Q: The target is a tetratricopeptide repeat protein from Cytophagales, and the binder is a nanobody. Residues are numbered sequentially along each chain as shown.
Target sequence: MNTERIKLLEKFIAEDPDDAFSRYALALELSNDDPNKAVTILLALIKDNPQYVPTYYQVGLLLLDQNRLEEAKIILEQGIKTARLQNEHKAATELKQLFEELD
Starting binder: QVKLEESGGGLVQAGGSLRLSCAASGRINSGMIFGWFRQTPGKERELVAAIRAEDGKTHYADSVKGRFTISRDNAKSTVYLQMNSLKPEDTAVYYCAAFDVLRGLDYWGPGTQVTVSS

The two are predicted to dock like this:
């Protein structure tokens, strides 16, 4: 965990709370050391910006790592639908592959 | 595997201008944030300015807002810091950094000295 990267991301978020990239990157920085906080950040990001496709895969992985399989399935299904509606077909394929591993 | 090299430092009178350059080599991706930091002896390194590779969004420390401008030339893989209205308090070693925030990797240049005389 690098405090300089975290501080920088926090400055971008403070200046623009709708900054999905920085909120997503902050969750990634925290994923190993504070996975519960990372999940909280990513779920809030889905609520605030459901169109930001990268969020779904990452929170799906974190939920799977915490053995929260039903939550992961719900999030991944939402992610697949969102990615397809935005014509992000590579992302949709990756999400579907992860979803199918849970079945 | 990103290497950074700063240039453009030197001695300048208060009120003057300098432009720092940071040449980046290696794989640069859209998930990177480039920054300029500065450090005086005995003090912690502080952020001066940052720019995101993906969309060019910038951030500035309060002490340099309105005087410094960070910019990026994608074709040359170079990040610039235009420093205007320089003050003696801006005297420091300036470091270029690249942060791959999606992979958790940092790259730092060796630094360039900026000295602002009264």
């Amino acid at each position: 965990m690098n405090t300089e990267r975290i501080k920088l991301l926090e400055k971008f978020i403070a200046e623009d709370p709708d900054d999905a990239f920085s909120r997503y990157a902050l969750a990634l920085e925290l994923s190993n050391d504070d996975p519960n906080k990372a999940v909280t950040i990513l779920l809030a990001l889905i609520k605030d910006n459901p169109q930001y496709v990268p969020t779904y895969y990452q929170v799906g992985l974190l939920l799977l790592d915490q053995n929260r399989l039903e939550e992961a399935k719900i999030i991944l299904e939402q992610g697949i639908k969102t990615a397809r509606l935005q014509n992000e077909h590579k992302a949709a394929t990756e999400l579907k592959q992860l979803f199918e591993e849970l079945d | 595997q990103v290497k950074l090299e700063e240039s453009g430092g030197g001695l300048v009178q208060a009120g003057g201008s300098l432009r720092l350059s940071c040449a980046a080599s290696g794989r640069i991706n859209s998930g990177m944030i480039f920054g300029w930091f500065r450090q005086t002896p005995g003090k912690e390194r502080e952020l001066v300015a940052a720019i995101r590779a993906e969309d060019g969004k910038t951030h500035y420390a309060d002490s340099v807002k309105g005087r410094f401008t960070i910019s990026r030339d994608n074709a040359k893989s170079t990040v610039y810091l235009q420093m205007n209205s320089l003050k003696p308090e801006d005297t420091a070693v300036y470091y270029c950094a690249a942060f791959d925030v999606l992979r958790g990797l940092d790259y730092w240049g060796p630094g360039t000295q900026v000295t602002v005389s009264s």
How does the starting design sit?

A: It lies against a helical face of the target, with all three CDRs taking part. Binder Ile33, Ala50 and His59 lie against target Leu8 and Phe12, His59 reaching only the latter. Binder Arg52 pairs with target Asp19, and Lys57 with Asp16. From CDR3, Phe99 covers target Glu4, Arg5 and Leu8, Val101 and Leu102 sit around Phe21 and Ala25, and Asp106 pairs with Arg5. Every structure and every binding outcome discussed here is a computer prediction; nothing has been measured.

Q: The first trial is Glu54Ile. Glu54, in CDR2, only grazes target Phe21. With the edit, is the binder predicted to become less sticky toward the target?

A: No, it is predicted to become stickier, and Glu54Ile joins the current lead. Ile54 now rests against Phe21. A likely reason is that a greasy side chain suits an aromatic neighbour better than a charged one does.

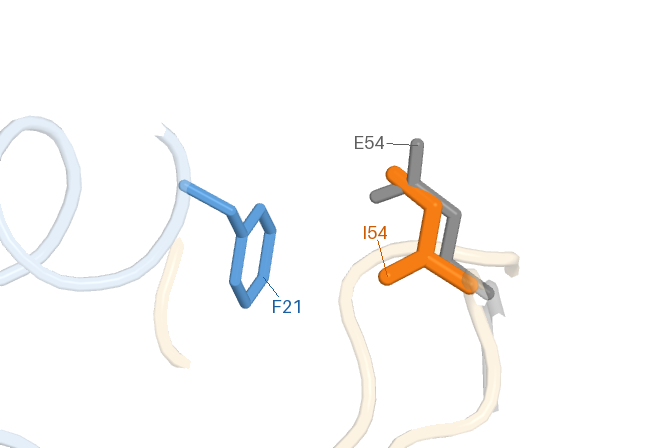
Glu54Ile in close-up: old side chain gray, new one orange, target Phe21 blue. Throughout, dashed lines are the polar contacts of just the one model drawn; the text counts only contacts that most of the models share.

Q: Next come Val101Lys and Asp106Glu together. Val101 sits in a greasy spot among target Arg5, Leu9, Phe21 and Ala25; Asp106 forms a salt bridge with Arg5. What happens to binding of the target?

A: It probably deteriorates, by a wide margin, so the current lead stands. The model finds no reliable placement for this variant, so its new contacts can't be described. Putting a charged lysine among greasy residues may be part of the problem, but the trial can't separate the two edits.

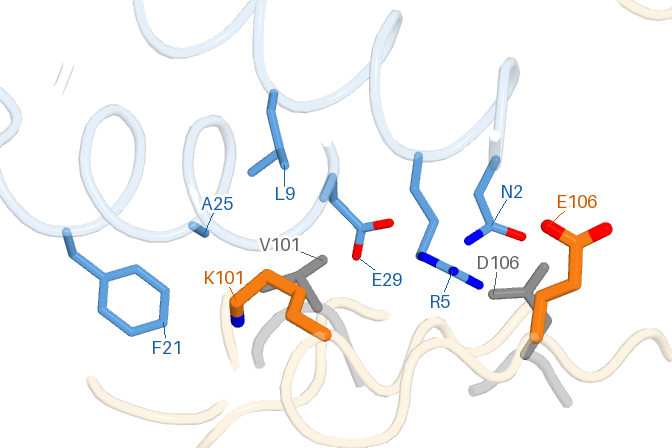
Val101Lys and Asp106Glu, with target Asn2, Arg5, Leu9, Phe21, Ala25 and Glu29.

Q: Now four edits: Ile33Leu, Phe99Leu, Asp100Leu and Asp106Tyr. Ile33 touches target Leu8, Phe12 and Phe21; Phe99 touches Glu4, Arg5 and Leu8; Asp100 is at the edge of Arg5, and Asp106 pairs with it. Does this cost anything in predicted binding?

A: Yes, much of the predicted binding is lost, and the lead is unchanged. Again the pose is unreliable. Two acids near target Arg5 disappear at once, which could hurt, but none of the four edits can be singled out.

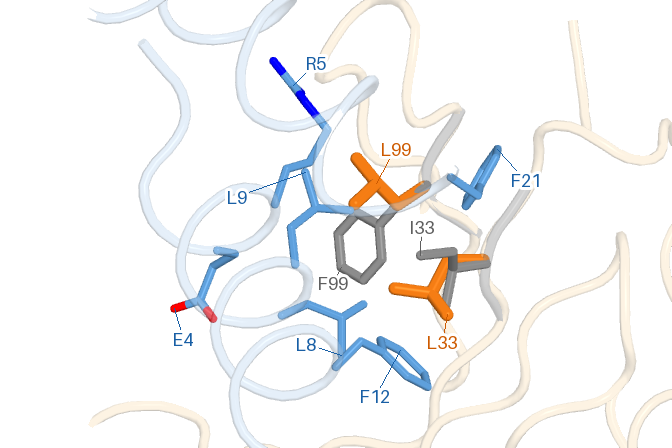
Ile33Leu and Phe99Leu laid onto the earlier design's pose, with target Glu4, Arg5, Leu8, Leu9, Phe12 and Phe21.

Q: Phe99Trp with Asp106Gly is next. Phe99 still covers Glu4, Arg5 and Leu8, and Asp106 still pairs with Arg5. Does the binder bind the target better in the predictions?

A: No, worse, so neither edit is kept. Trp99 touches only Arg5, and Gly106 merely skims it. Binder Ile33, Leu47 and Ala50 also give up some contacts. Glycine has no side chain to replace the lost salt bridge, a plausible part of the cost, though the tryptophan's share is unknown.

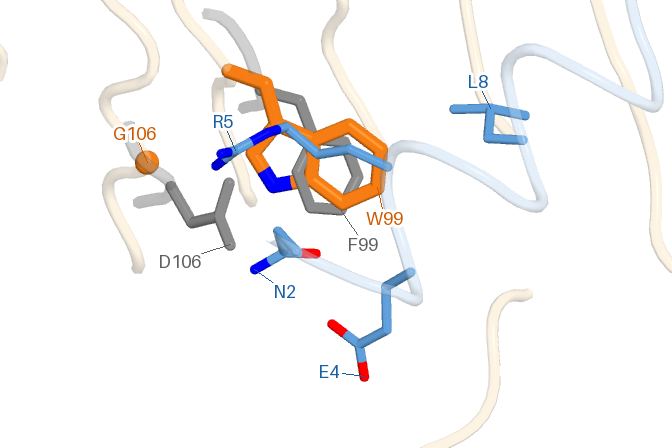
Phe99Trp and Asp106Gly, with target Asn2, Glu4, Arg5 and Leu8.

Q: Then Gly31Thr, Val101Arg, Leu102Phe and Asp106Glu. Gly31 brushes Phe21; Val101 is in its greasy spot; Leu102 touches Phe21, Tyr24, Ala25 and Leu28; Asp106 pairs with Arg5. Does the modelled binder become less sticky?

A: Yes, far less sticky, and the current lead stays put. No trustworthy pose emerges. Arg101 would bring a positive charge close to target Arg5, which may well be unfavourable, but the four changes remain entangled.

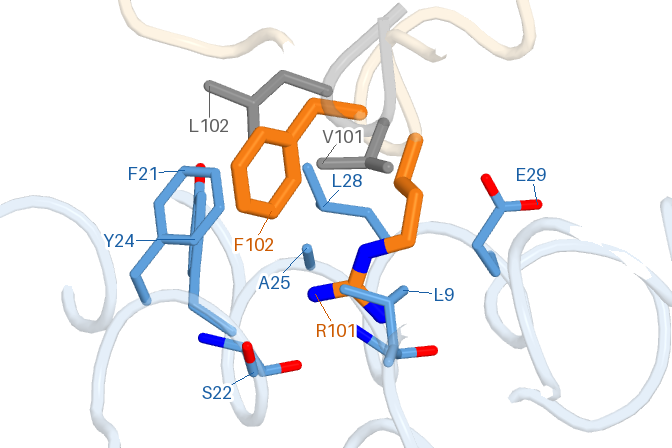
Val101Arg and Leu102Phe laid onto the earlier design's pose, with target Leu9, Phe21, Ser22, Tyr24, Ala25, Leu26, Leu28 and Glu29.

Q: A single edit now: Ala53Val, in CDR2. Ala53 has no lasting contact with the target. What happens to binding?

A: It probably improves, and Ala53Val joins Glu54Ile in the current lead. Yet Val53 doesn't touch the target either, so the contacts leave this gain unexplained.

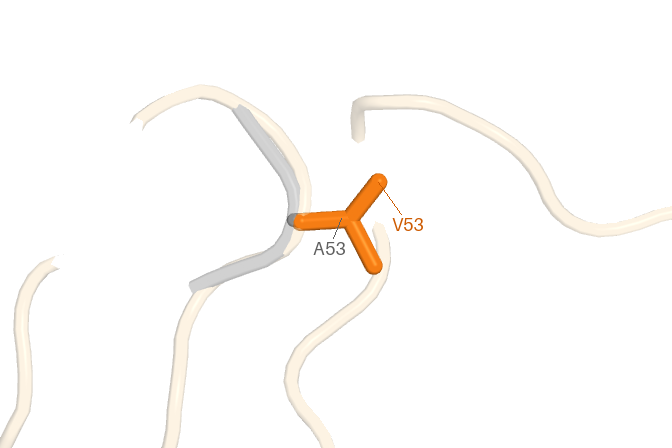
Ala53Val in close-up; no target residue lies near enough to be drawn.

Q: Next is Lys57Arg. Lys57 rests on target Phe12 and forms a salt bridge with Asp16. Does swapping one positive side chain for another cost us predicted binding?

A: No real cost; predicted binding holds about level, and the lead keeps Lys57. Arg57 still meets Phe12 and Asp16 and adds a salt bridge with Asp19. Binder Arg52 already pairs with Asp19, so the extra bridge may be partly redundant.

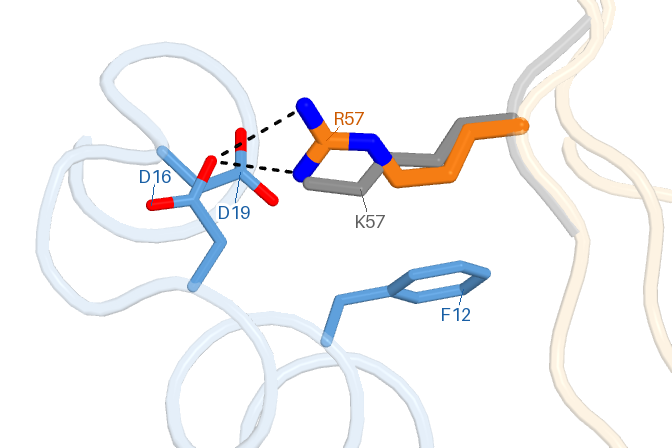
Lys57Arg, with target Phe12, Asp16 and Asp19.

Q: Four together: Ser30Asn, Ile33Lys, Phe99Leu and Gly104Phe. Ser30 grazes Phe21, Ile33 sits on Leu8 and Phe12, Phe99 covers Glu4, Arg5 and Leu8, and Gly104 offers a backbone hydrogen bond to Arg5. Does the binder bind better in the predictions?

A: No, far worse, and nothing carries forward. The pose can't be trusted. Lysine at 33 would put a charge against greasy Leu8 and Phe12, a reasonable suspect but not an isolated one.

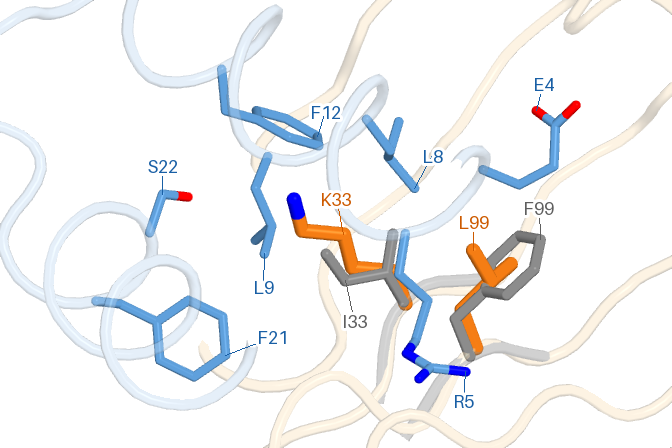
Ile33Lys and Phe99Leu laid onto the earlier design's pose, with target Glu4, Arg5, Leu8, Leu9, Phe12, Phe21 and Ser22.

Q: Val101Ala tests that position alone. Val101 touches Arg5, Leu9, Phe21 and Ala25. Is the binder predicted to become less sticky?

A: Yes, much less, so Val101 stays. Ala101 keeps Arg5 and Leu9 but loses Phe21 and Ala25, and binder Phe99 and Asp106 each lose a contact as well. The smaller side chain probably leaves the spot underfilled.

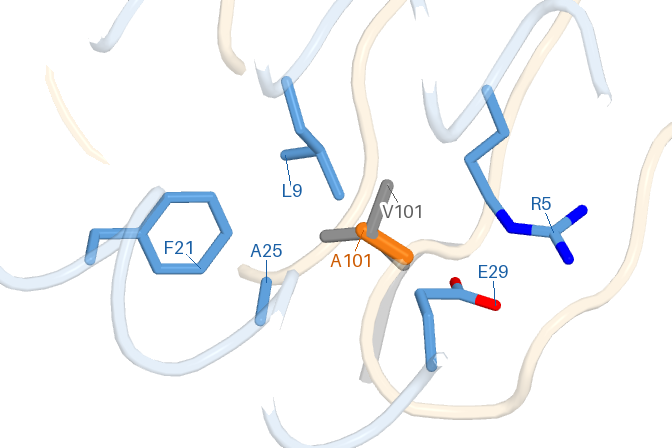
Val101Ala, with target Arg5, Leu9, Phe21, Ala25 and Glu29.

Q: Ile33Thr, also alone. Ile33 rests on Leu8 and Phe12. What happens to binding?

A: It probably deteriorates sharply, and the lead keeps Ile33. Thr33 holds Leu8 but lets go of Phe12. Threonine is smaller and more polar, which likely suits this greasy patch poorly.

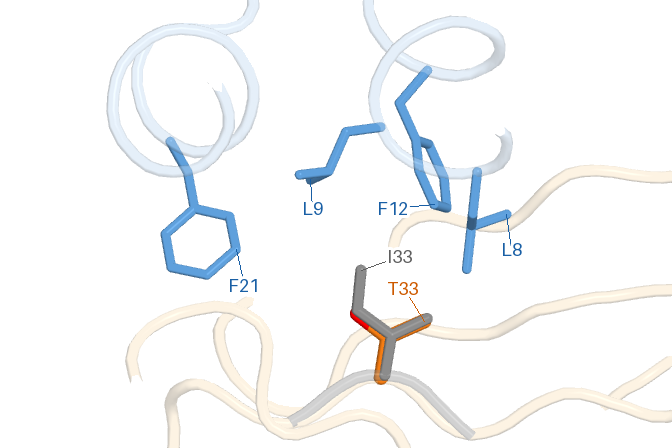
Ile33Thr, with target Leu8, Leu9, Phe12 and Phe21.

Q: Back to 101 with Val101Leu, a larger greasy side chain in place of valine, which touches Arg5, Leu9, Phe21 and Ala25. Does it cost any predicted binding?

A: Yes, a great deal, and the lead is unchanged. Leu101 touches the same four residues, but neighbouring binder Leu102 loses Phe21, Ala25 and Leu28. The extra bulk may be crowding Leu102 out.

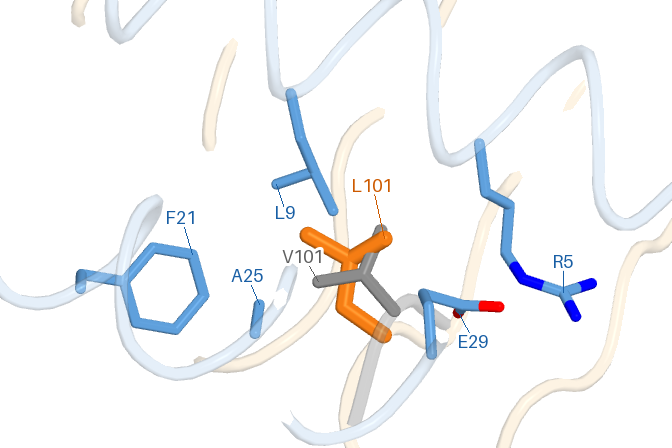
Val101Leu, with target Arg5, Leu9, Phe21, Ala25 and Glu29.

Q: Now Phe99Leu with Gly104Leu. Phe99 covers Glu4, Arg5 and Leu8; Gly104 gives its backbone hydrogen bond to Arg5. Does the binder bind better in the predictions?

A: Yes, better, and both edits join the current lead. Leu99 keeps only Arg5, while Leu104 retains the backbone bond and adds contact with Glu29. Leu102 gives up Ala25 and Leu28. The larger side chain at 104 may offset what is lost elsewhere, but the pair was tried only together.

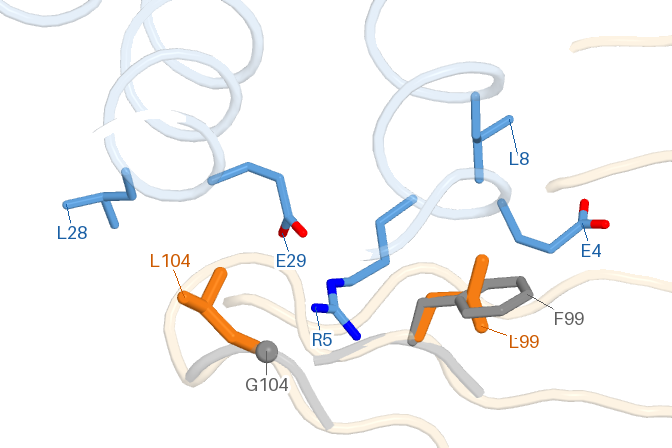
Phe99Leu and Gly104Leu, with target Glu4, Arg5, Leu8, Leu28 and Glu29.

Q: Ile33Thr returns, this time with Leu102Ser. Ile33 is on Leu8 and Phe12, Leu102 on Phe21 and Tyr24. Is the binder predicted to become less sticky?

A: Yes, far less, so the lead holds. Thr33 again loses Phe12, and Ser102 has no steady contact at all. New touches on Glu4 from binder Phe37 and Trp108 don't make up for it. Two greasy side chains have become small polar ones, a likely shared cause.

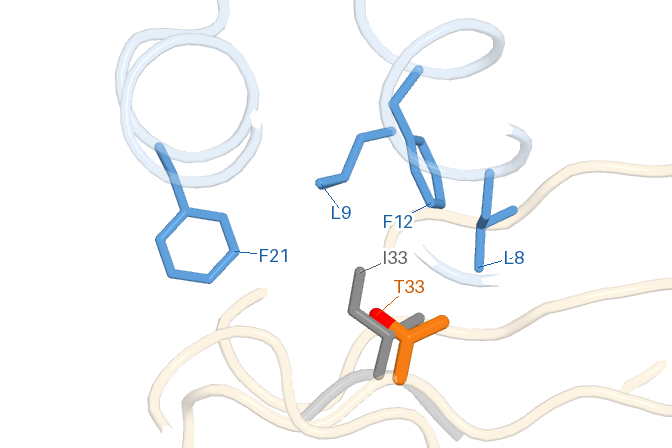
Ile33Thr, with target Leu8, Leu9, Phe12 and Phe21.

Q: Asn29Phe and Val53Gly come next. Neither Asn29 nor Val53 touches the target steadily. What happens to binding?

A: It probably deteriorates, and the lead keeps both residues. Phe29 and Gly53 make no steady contact either, so the interface doesn't explain the drop.

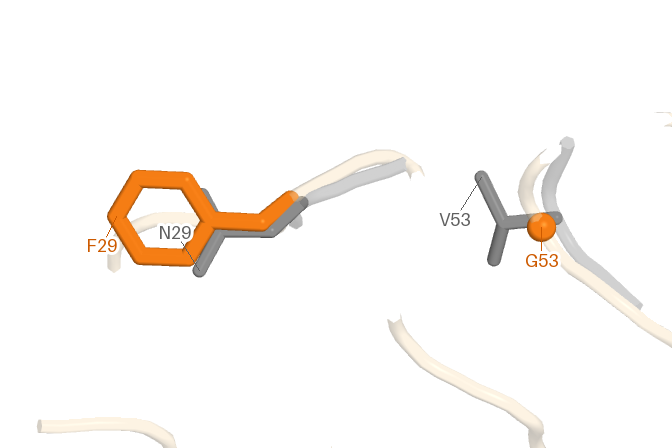
Asn29Phe and Val53Gly in close-up; no target residue lies near enough to be drawn.

Q: Four edits again: Lys57Arg, Thr58Arg, Leu105Glu and Asp106Ser. Lys57 meets Phe12 and Asp16, Thr58 skims Phe12 and Glu15, Leu105 skims Arg5, and Asp106 pairs with Arg5 and hydrogen-bonds to Asn2. Does this set cost predicted binding?

A: No, it gains, and all four join the current lead. Arg57 bridges Asp16 and Asp19, and Ser106 swaps the salt bridge for a hydrogen bond to Arg5. Residues 58 and 105 still only skim the target, while binder Phe37, Leu47 and Trp108 gain contacts. Added positive charge near the target's acids may help, but no single edit earns the credit.

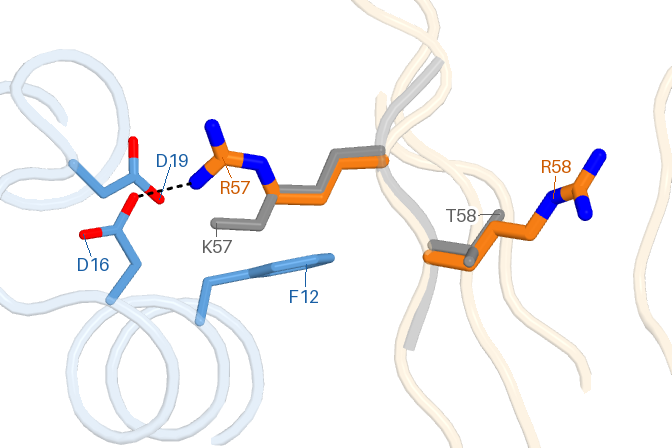
Lys57Arg and Thr58Arg, with target Phe12, Asp16 and Asp19.

Q: Then Ile33Phe, Arg52Lys, Arg57Lys and Asp100Ser. Ile33 sits on Leu8 and Phe12; Arg52 touches Phe12 and Phe21, bridges Asp19 and hydrogen-bonds to Ser22; Arg57 bridges Asp16 and Asp19; Asp100 grazes Arg5. Does the binder bind better in the predictions?

A: No, far worse, and the lead stands. Phe33 gains Leu9 and Phe21, but Lys52 loses the Ser22 bond, Lys57 loses Phe12 and Asp19, and Ile54 comes off Phe21. Ser100 still grazes Arg5. The weakened polar contacts are a possible cause, with the edits inseparable.

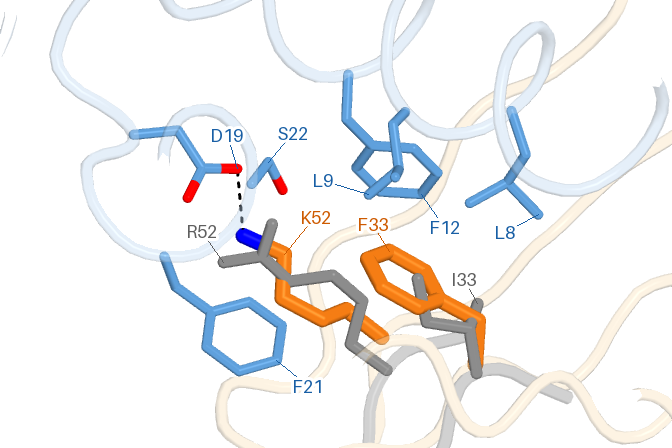
Ile33Phe and Arg52Lys, with target Leu8, Leu9, Phe12, Asp19, Phe21 and Ser22.

Q: Last, Gly31Phe, where Gly31 only brushes Phe21. Is the binder predicted to become less sticky?

A: Yes, less sticky. Phe31 does land on Phe21 and Tyr24, but Leu99 loses Glu4, Val101 loses Arg5 and Leu102 loses Phe21. The bulky newcomer probably disturbs CDR3 more than it helps.

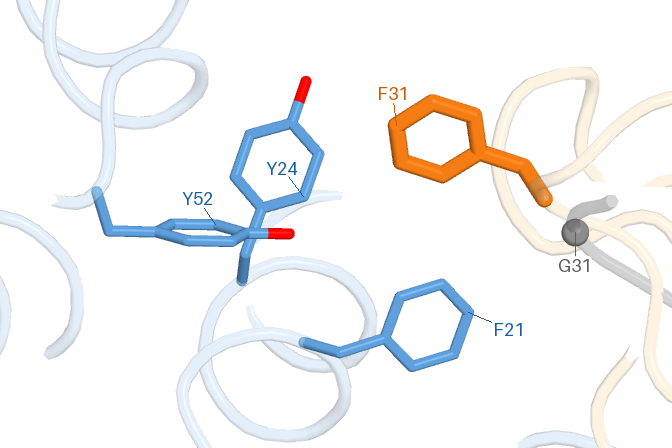
Gly31Phe, with target Phe21, Tyr24 and Tyr52.

Q: So which design finishes in front?

A: The one carrying Ala53Val, Glu54Ile, Lys57Arg, Thr58Arg, Phe99Leu, Gly104Leu, Leu105Glu and Asp106Ser. It is predicted to bind far better than the start, though whether it really binds is unknown.
Final binder: QVKLEESGGGLVQAGGSLRLSCAASGRINSGMIFGWFRQTPGKERELVAAIRVIDGRRHYADSVKGRFTISRDNAKSTVYLQMNSLKPEDTAVYYCAALDVLRLESYWGPGTQVTVSS

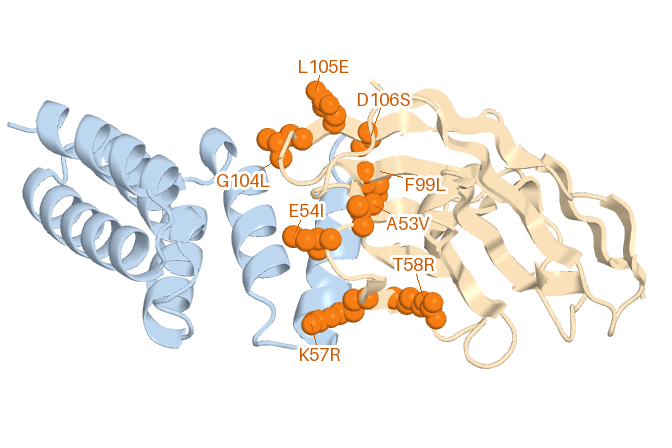
The whole final complex, target pale blue and binder pale orange, with side chains that differ from the start as orange spheres.

Q: What, then, does this target want from a binder?

A: The predictions favor a snug greasy core flanked by positive charge. Binder position 101 wants valine: alanine and leucine each fail badly alone, and lysine and arginine fail in combinations. Position 33 favors isoleucine against Leu8 and Phe12; threonine alone is costly, and leucine, lysine and phenylalanine appear only in losing sets. Leucine at 102 looks worth keeping, though its replacements were never tested alone. Isoleucine at 54 helps by meeting Phe21.

Around that core, Arg52 and a positive residue at 57 answer the target's Asp16 and Asp19. Lysine and arginine at 57 are predicted to be about equal when swapped alone, and the case for arginine over lysine at 52 rests on a mixed trial. Near target Arg5, leucine at 99 and 104 and serine at 106 are accepted in the sets that carried them, so the original Asp106 salt bridge isn't indispensable.

What to avoid is charge or poor fit at 101, polar side chains at 33, and bulk at 31, where new contacts come at the expense of CDR3. Contacts aren't everything, either: valine at 53 is predicted to help without touching the target.